# Fitting an antibody Fv to the helices of a cyanobacterial dehydratase

This site poses a mixed chemical problem: small hydrophobic side chains share a helical surface with glutamates and lysines. Covering the greasy parts can also strip water from the charges, which is costly unless the binder supplies suitable partners. The target is a putative pterin-4-alpha-carbinolamine dehydratase from Cyanophyceae. Every structure and binding outcome here comes from computation, not experiment.

Target: MATPAPLSKEELNVALSQISDWSIKDGKLHRQFQFASFVEAFGFMSSVALVAEAAGHHPEWFNVYNRVTIDLTTHDAGGITSKDIELASKVDKLAK

Starting Fv: VH: QVQLQQSGTELVMPGASVKMSCKASGYTSILDDMHWVKQRPGQGLEWIGSIFLSNGRISHNEKFKGKATLTVDESSSTAYMQLSSLTSEDSAVYFCSRESLVDPNSNYWGQGTSVTVSS VL: DIVLTQSPAILSVSPGERVSFSCRASQNVLYFLHWYQQRTNESPRLIIKYAKTLQSGIPSRFSGSGSGTDFTLSINSVESEDIADYYCQQEFGLPYTFGGGTKLELK

Here is the predicted structure of the unmutated complex.
Amino acid sequence: MATPAPLSKEELNVALSQISDWSIKDGKLHRQFQFASFVEAFGFMSSVALVAEAAGHHPEWFNVYNRVTIDLTTHDAGGITSKDIELASKVDKLAK
Amino acid sequence: QVQLQQSGTELVMPGASVKMSCKASGYTSILDDMHWVKQRPGQGLEWIGSIFLSNGRISHNEKFKGKATLTVDESSSTAYMQLSSLTSEDSAVYFCSRESLVDPNSNYWGQGTSVTVSS
Amino acid sequence: DIVLTQSPAILSVSPGERVSFSCRASQNVLYFLHWYQQRTNESPRLIIKYAKTLQSGIPSRFSGSGSGTDFTLSINSVESEDIADYYCQQEFGLPYTFGGGTKLELK
Repeated sequence: MATPAPLSKEELNVALSQISDWSIKDGKLHRQFQFASFVEAFGFMSSVALVAEAAGHHPEWFNVYNRVTIDLTTHDAGGITSKDIELASKVDKLAK
Repeated sequence: QVQLQQSGTELVMPGASVKMSCKASGYTSILDDMHWVKQRPGQGLEWIGSIFLSNGRISHNEKFKGKATLTVDESSSTAYMQLSSLTSEDSAVYFCSRESLVDPNSNYWGQGTSVTVSS
Repeated sequence: DIVLTQSPAILSVSPGERVSFSCRASQNVLYFLHWYQQRTNESPRLIIKYAKTLQSGIPSRFSGSGSGTDFTLSINSVESEDIADYYCQQEFGLPYTFGGGTKLELK
């Protein structure tokens, strides 16, 4: 099986120092984004969808108008894995 | 298949600036990073920074902030790096490297641009 | 900055031998560690991504292992075309950094 193991607490703390705009909420990586408009928010989500599909790893997310909330977890692993860290890092590039 | 073509060899005087280019040919994605890497003779590789092609987001190695300026011309799929206030320490081969967020097999390198700062 | 320490600086081996390259990171980079080959007068070429993923077109005699801080690139039977410098690179944290490299040469 290619599913990575959940990160230890120490590993997760190290990862969060590199993706410092993300936090842990309800056991998942969590970040909220705000854009100037709905069109910009939707464009961001569209780019995230392409990256997520290429990685084979998809977010839990929610959008209202110009705000997008993204939560990342690896369901098959029951927690946060290196796949979540990798996707979070890519999402950050798309937001700026 | 993507190919990266870098501009030609530069022989320049101390204190001058040089602007080099890296042009992609072939089919490319706009969700790509363009990285710049320095290699001095007989030395290893040093990451200068990157520019995300779709939105111009720049990540710099702090060591090169103020030395290297990264830009992109979206219409021509060409990335540029300008080096300012050249010294002998800037004499090196400079590579561009392209990495896609949506194509896991897309890691392409240009042939390098040699910069020689005369004494 | 995350420092990558490659050892040894030079590997001298006979053709057909197994060789291993070491890369040690100054902090945990998970599996965000890549390996490059650079032959004389050529551009770097990505051979292993994410510690162990062999890239398309790279011979199966190459393999990678490790995670966290200790990584190994291996060639199970060295051929003359493998003579090159080998670099590890981390893409876990900014600035991205390369190791100092290991030169592979034949005895």

HC and LC mean the antibody's heavy and light chains, each numbered sequentially. The reference is the best design so far.

In the starting model, HC D33 forms a salt bridge with target K93, while HC L31, F52, L101 and V102 cover the patch around target L50, V51 and L94. LC Y31 and Y50 hydrogen-bond to target E86, and LC F92 lies across target V14, A15 and Q18.

## 1. HC D33N and LC Y31F/F32Y

The likely effect of HC D33N with LC Y31F/F32Y is that predicted binding gets much weaker. Neutral HC N33 gives up the salt bridge to target K93, although LC E91 picks one up. LC F31 lacks the hydroxyl that bonded to target S82 and E86, and LC Y32 keeps target I85 but leaves E86. The lost polar pairings are plausible causes, but no mutation is isolated.

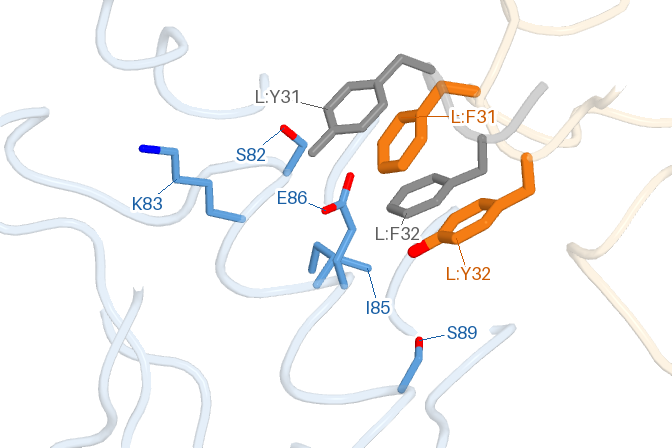
LC Y31F/F32Y near target S82, I85 and E86, with old side chains gray, new ones orange and target residues blue. The close-ups each come from a single predicted structure, whose polar contacts are dashed; some don't hold up in repeat predictions, and the text doesn't count them.

## 2. HC N55E and LC Y50R

What HC N55E with LC Y50R does, basically, is reduce predicted binding. HC E55 still touches target K96 but loses the asparagine's hydrogen bond to the target K93 backbone. LC R50 trades a hydrogen bond to target E86 for a salt bridge, yet also sits near target K90, where repulsion may offset that gain.

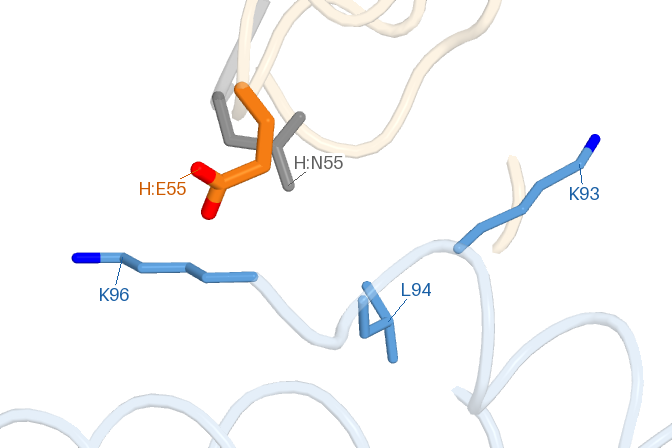
HC N55E beside target K93, L94 and K96.

## 3. HC S54I

The way I read the prediction, HC S54I is a gain for binding. Neither serine nor isoleucine makes a lasting target contact from this CDR-H2 position, so the contacts don't explain it. This variant becomes the reference.

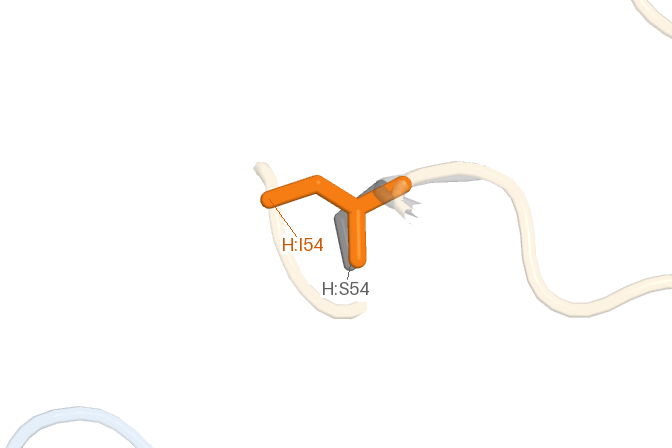
HC S54I, with no target residue close enough to draw.

## 4. HC D33E

With HC D33E in place, modelled binding is weaker than for the reference. Both acids form the salt bridge to target K93. The extra methylene might fit less comfortably in these surroundings, but the contacts show no difference.

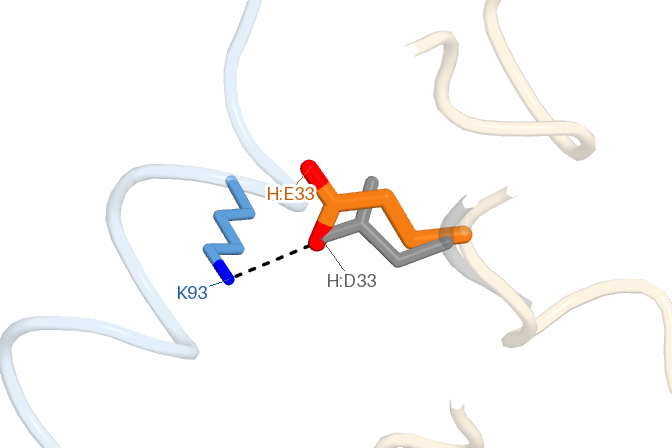
HC D33E next to target K93.

## 5. HC D33L/R57K and LC F92L

The expected effect of HC D33L/R57K with LC F92L is much weaker binding. HC L33 rests against target K93 without balancing its charge. HC K57 keeps a hydrogen bond to the target D92 backbone but leaves K93, and LC L92 retains target Q18 while losing V14 and A15. I suspect the missing acid, though the effects can't be separated.

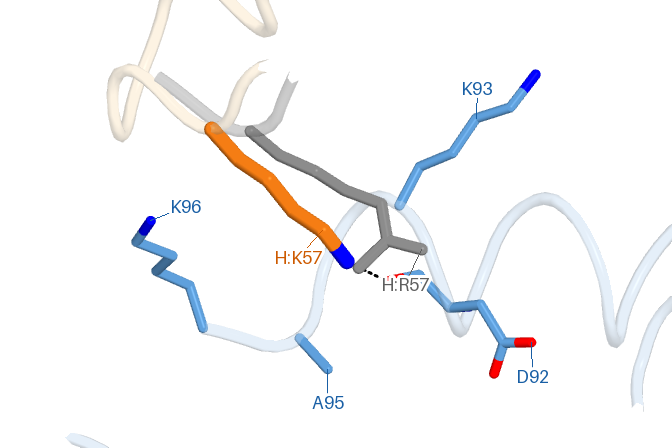
HC R57K among target D92, K93, A95 and K96.

## 6. HC D33E/I54S/I58T and LC Y96P

HC D33E/I54S/I58T with LC Y96P basically lowers computed binding. The salt bridge to target K93 survives, and the other mutated positions have no stable target contact before or after. However, HC F52 leaves target L94, and HC N55 lets go of target K93 and K96. The result fits with repeating variant 4 while undoing variant 3.

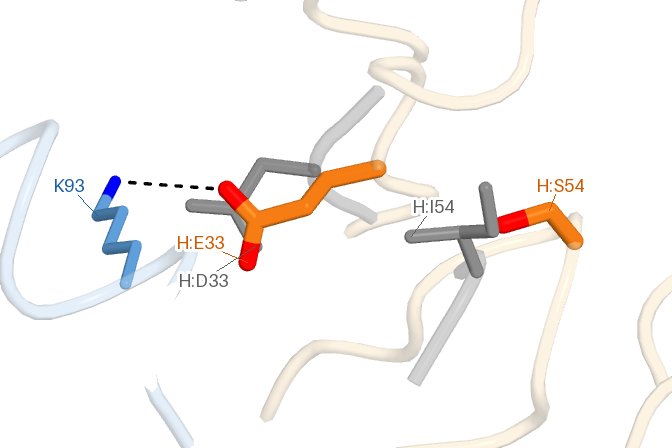
HC D33E/I54S, shown with target K93.

## 7. HC D33R

As I see it, HC D33R is a large predicted loss for binding. A positive side chain now presses against target K93 where an acid used to pair with it. HC E99 gains a bridge to that lysine, but HC N55 and R57 lose their contacts with it. This single mutation points to charge repulsion, perhaps compounded by bulk.

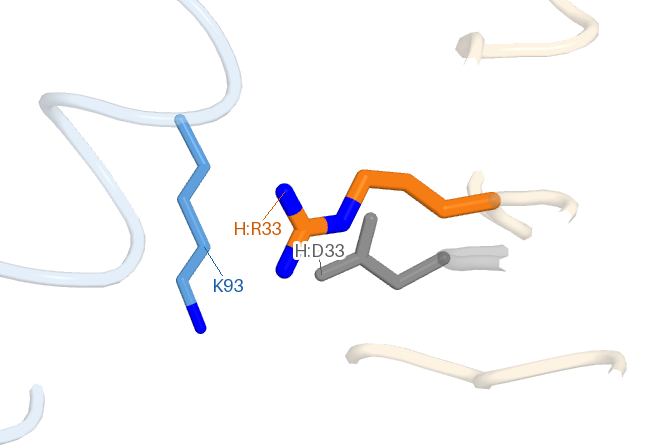
HC D33R next to target K93.

## 8. HC F52L/R57F and LC Y31K/Y96R

With HC F52L/R57F and LC Y31K/Y96R in place, predicted binding is stronger than for the reference. LC K31 replaces a hydrogen bond to target E86 with a salt bridge and stays against target S82.

That may outweigh the apparent costs. HC L52 keeps target K93 but loses L94, HC F57 retains only target K96, and LC R96 brings positive charge near target K93. All four mutations carry forward, with the credit unresolved.

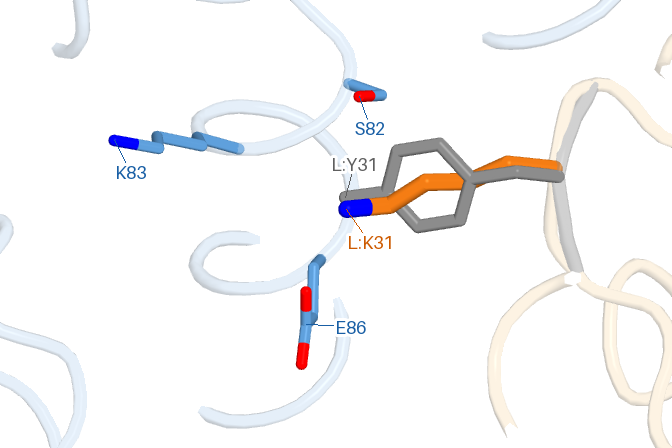
LC Y31K beside target S82, K83 and E86.

## 9. HC N55W/F57W and LC Q27M/Y50R

The computed effect of HC N55W/F57W with LC Q27M/Y50R is that binding gets weaker. HC W57 spreads across target L94, A95 and K96, LC R50 pairs with target E86, and LC M27 only grazes the surface. Meanwhile, HC W55 loses the hydrogen bond to the target K93 backbone, and the HC L101 backbone loses its bond to target K90. Wider coverage apparently doesn't repay those losses.

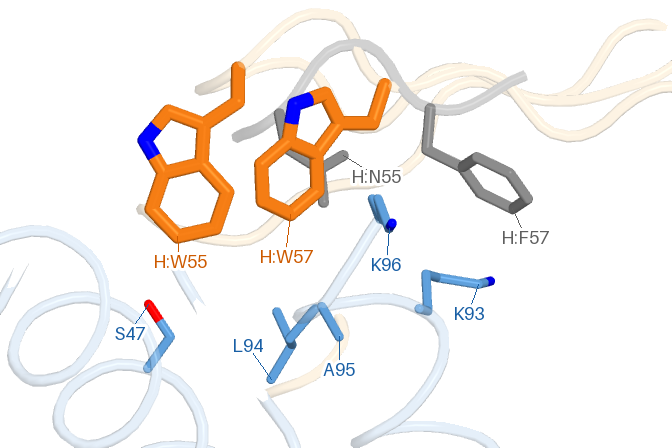
HC N55W/F57W near target S47, K93, L94, A95 and K96.

## 10. HC D33E/P104D

What HC D33E/P104D does in the model is boost binding. HC E33 preserves the bridge to target K93. HC D104 replaces a proline that had no lasting contact and lands near the similarly charged target E86, so the contacts don't account for the gain. Since HC D33E alone hurt earlier, either HC P104D or the changed surroundings probably matter. Both mutations join the reference.

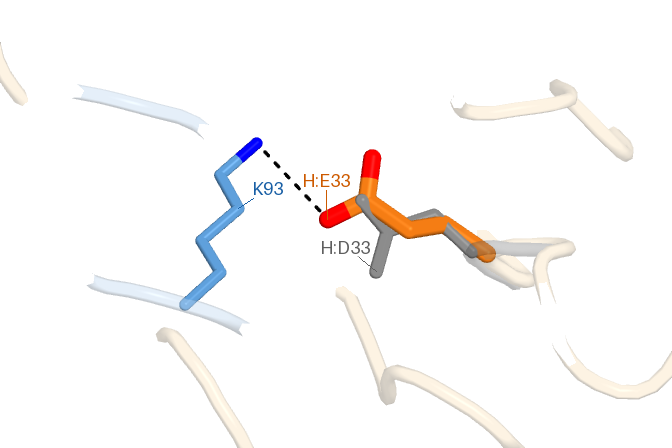
HC D33E alongside target K93.

## 11. LC F32Y/F92L/G93A

My reading is that LC F32Y/F92L/G93A is a predicted gain for binding. LC Y32 leaves target I85 and uses its new hydroxyl to bond to target E86. The smaller LC L92 keeps target V14 and Q18 while releasing A15, and LC A93, like the glycine, only brushes target Q18.

The neighbors shift too. HC D104 now bridges to target K90, LC N28 and L30 reach target V14, and LC R96 is no longer close to target K93, although LC Y50 leaves target E86. The benefit may come from this whole rearrangement, and all three mutations are kept.

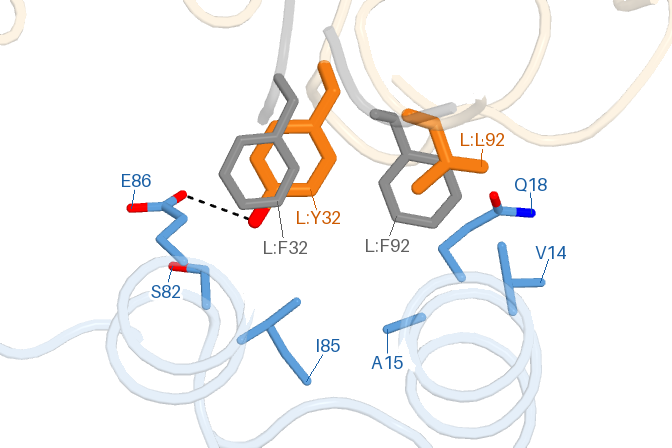
LC F32Y/F92L with target V14, A15, Q18, I85 and E86.

## 12. HC F57Y/L101Q and LC A93P

With HC F57Y/L101Q and LC A93P in place, expected binding is much weaker than for the reference. HC Q101 keeps the backbone hydrogen bond to target K90 but loses leucine's contact with target L94. HC Y57 adds target K93, and LC P93 settles against target Q18 as LC L92 slips off target V14. A polar amide plausibly suits the hydrophobic patch poorly, and proline may also distort CDR-L3.

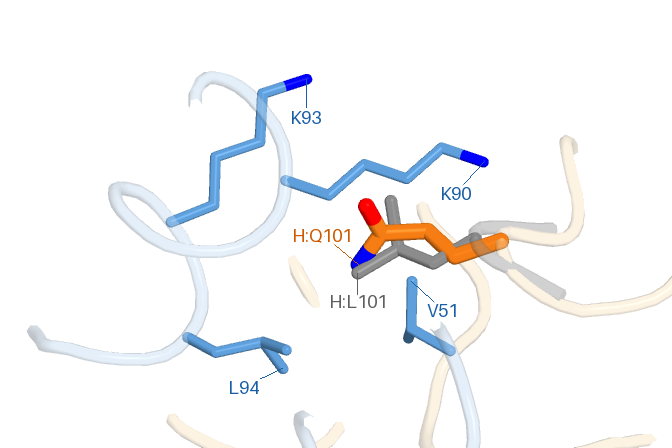
HC L101Q among target V51, K90, K93 and L94.

## 13. HC F57W and LC Y32H/A93T

The predicted effect of HC F57W with LC Y32H/A93T is weaker binding. The shorter LC H32 hardly reaches target E86 and loses the hydrogen bond, while the bridge from HC D104 to target K90 disappears. HC W57 simply maintains contact with target K96. LC T93 adds a hydrogen bond to target Q18, seemingly too little to compensate.

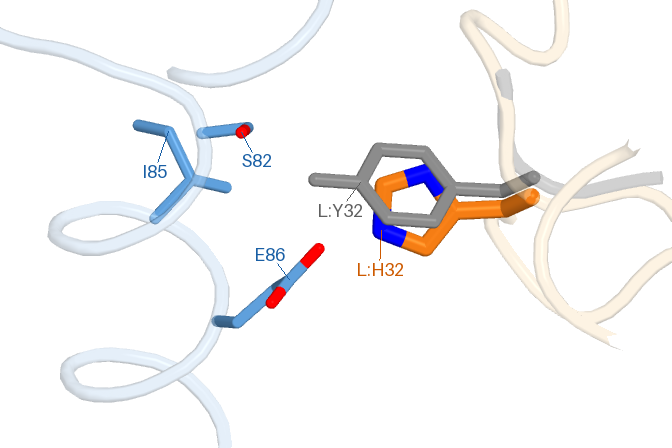
LC Y32H near target S82, I85 and E86.

## 14. HC I54A and LC K31Y/Y32F

Put simply, HC I54A with LC K31Y/Y32F reduces modelled binding. At target E86, LC Y31 offers a hydrogen bond in place of a salt bridge, and LC F32 makes contact without any hydroxyl to donate. HC A54 also loses isoleucine's faint touch on target S47 and L94. Poorer pairing of the glutamate is my best guess at the cause.

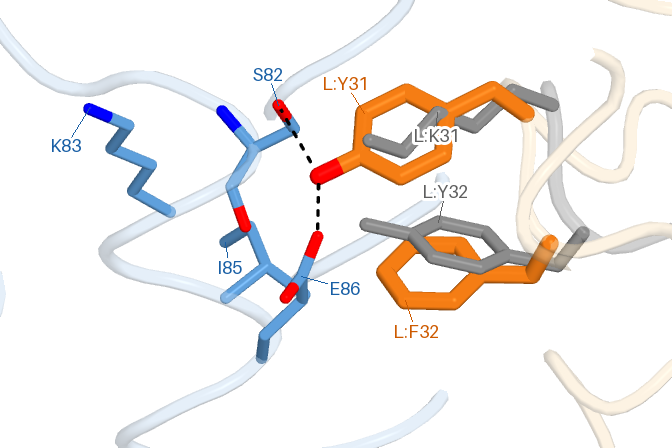
LC K31Y/Y32F beside target S82, K83, I85 and E86.

## 15. HC V102H and LC L30E/Y50K/L92H

The way I see it, HC V102H with LC L30E/Y50K/L92H is a large computed loss for binding. No reliable bound arrangement emerges, so the new contacts are unknown. In the reference, HC V102 covers target V51 and A54, LC L30 and L92 share target V14, and LC Y50 is disengaged. Making the hydrophobic contacts polar could be costly, especially with LC E30 placed near target E11.

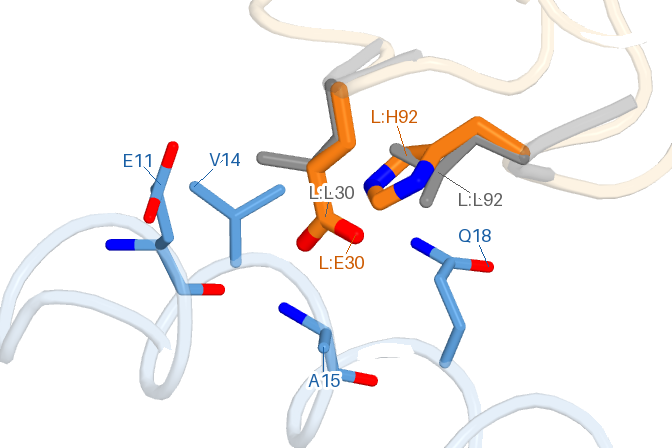
LC L30E/L92H laid onto the reference's pose, near target E11, V14, A15 and Q18.

## 16. LC L92Y

With LC L92Y in place, predicted binding is far weaker than for the reference. Tyrosine keeps target V14 and Q18 and even adds hydrogen bonds to target S17 and the V14 backbone. Across the interface, however, HC L101 stops nestling against target K90 and HC D104 loses its bridge to it. The larger side chain may shift the whole Fv.

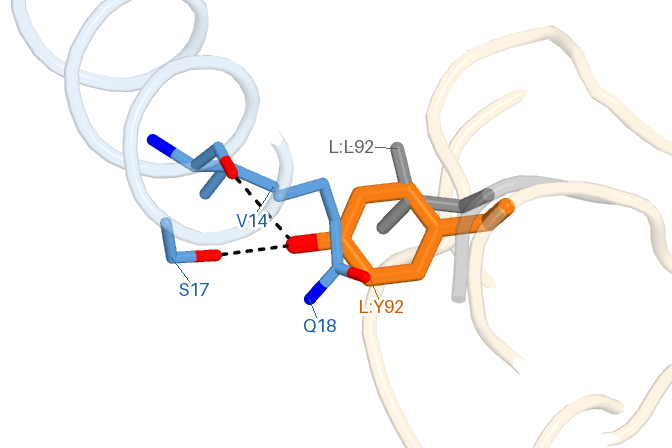
LC L92Y beside target V14, S17 and Q18.

## 17. HC E33D/D104W and LC L92H/L94S

The expected result of HC E33D/D104W with LC L92H/L94S is much weaker binding. HC W104 covers target A55, E86 and K90 but can't form the salt bridge, and the HC L101 backbone bond to target K90 goes too. HC D33 still pairs with target K93, LC H92 keeps target V14 and Q18, and LC S94 remains peripheral. Covering target K90 while removing its polar partners is a plausible penalty.

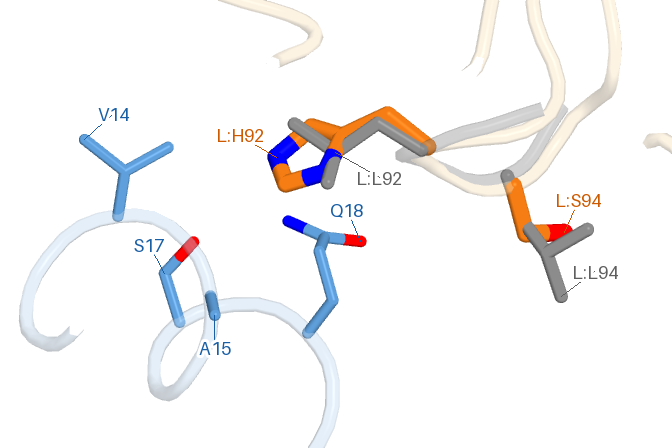
LC L92H/L94S near target V14, A15, S17 and Q18.

## What this target wants from a binder

The best design is variant 11, predicted to bind far better than the start and modelled with a confident interface. It carries HC D33E/F52L/S54I/R57F/P104D and LC Y31K/F32Y/F92L/G93A/Y96R.

Final Fv: VH: QVQLQQSGTELVMPGASVKMSCKASGYTSILDEMHWVKQRPGQGLEWIGSILLINGFISHNEKFKGKATLTVDESSSTAYMQLSSLTSEDSAVYFCSRESLVDDNSNYWGQGTSVTVSS VL: DIVLTQSPAILSVSPGERVSFSCRASQNVLKYLHWYQQRTNESPRLIIKYAKTLQSGIPSRFSGSGSGTDFTLSINSVESEDIADYYCQQELALPRTFGGGTKLELK

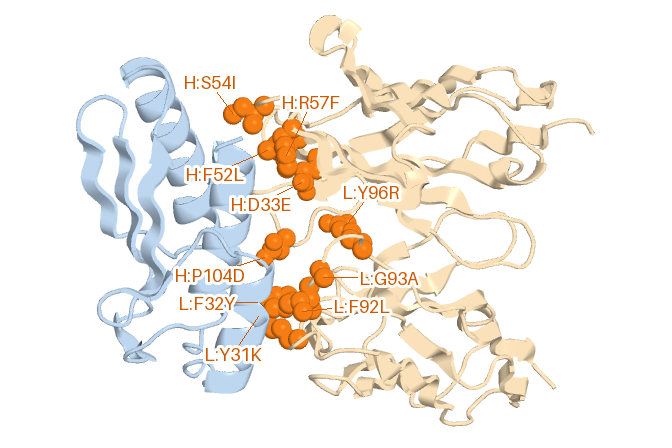
The final complex, with the target pale blue, the binder pale orange and side chains that differ from the start as orange spheres.

The predictions favor giving the central charges partners: an acid at HC 33 for target K93, HC D104 for target K90, and LC K31 and Y32 for target E86. Whether aspartate or glutamate suits HC 33 may depend on its neighbors.

Around these, they favor modest aliphatic side chains, with HC L31, L101 and V102 over target L50, V51, A54 and L94, and LC L30 and L92 around target V14. HC N55 bonds to the backbone at the target's C-terminal end, where HC L52 and F57 lean on target K93 and K96. HC I54 helps for reasons the contacts leave open.

The models disfavor removing or reversing the charge at HC 33, making the hydrophobic contacts polar, and adding bulk at HC 55, HC 104 or LC 92 at the expense of existing polar pairings. Most of this is inferred from grouped mutations, so the firmest warnings are those tested alone, above all HC D33R and LC L92Y.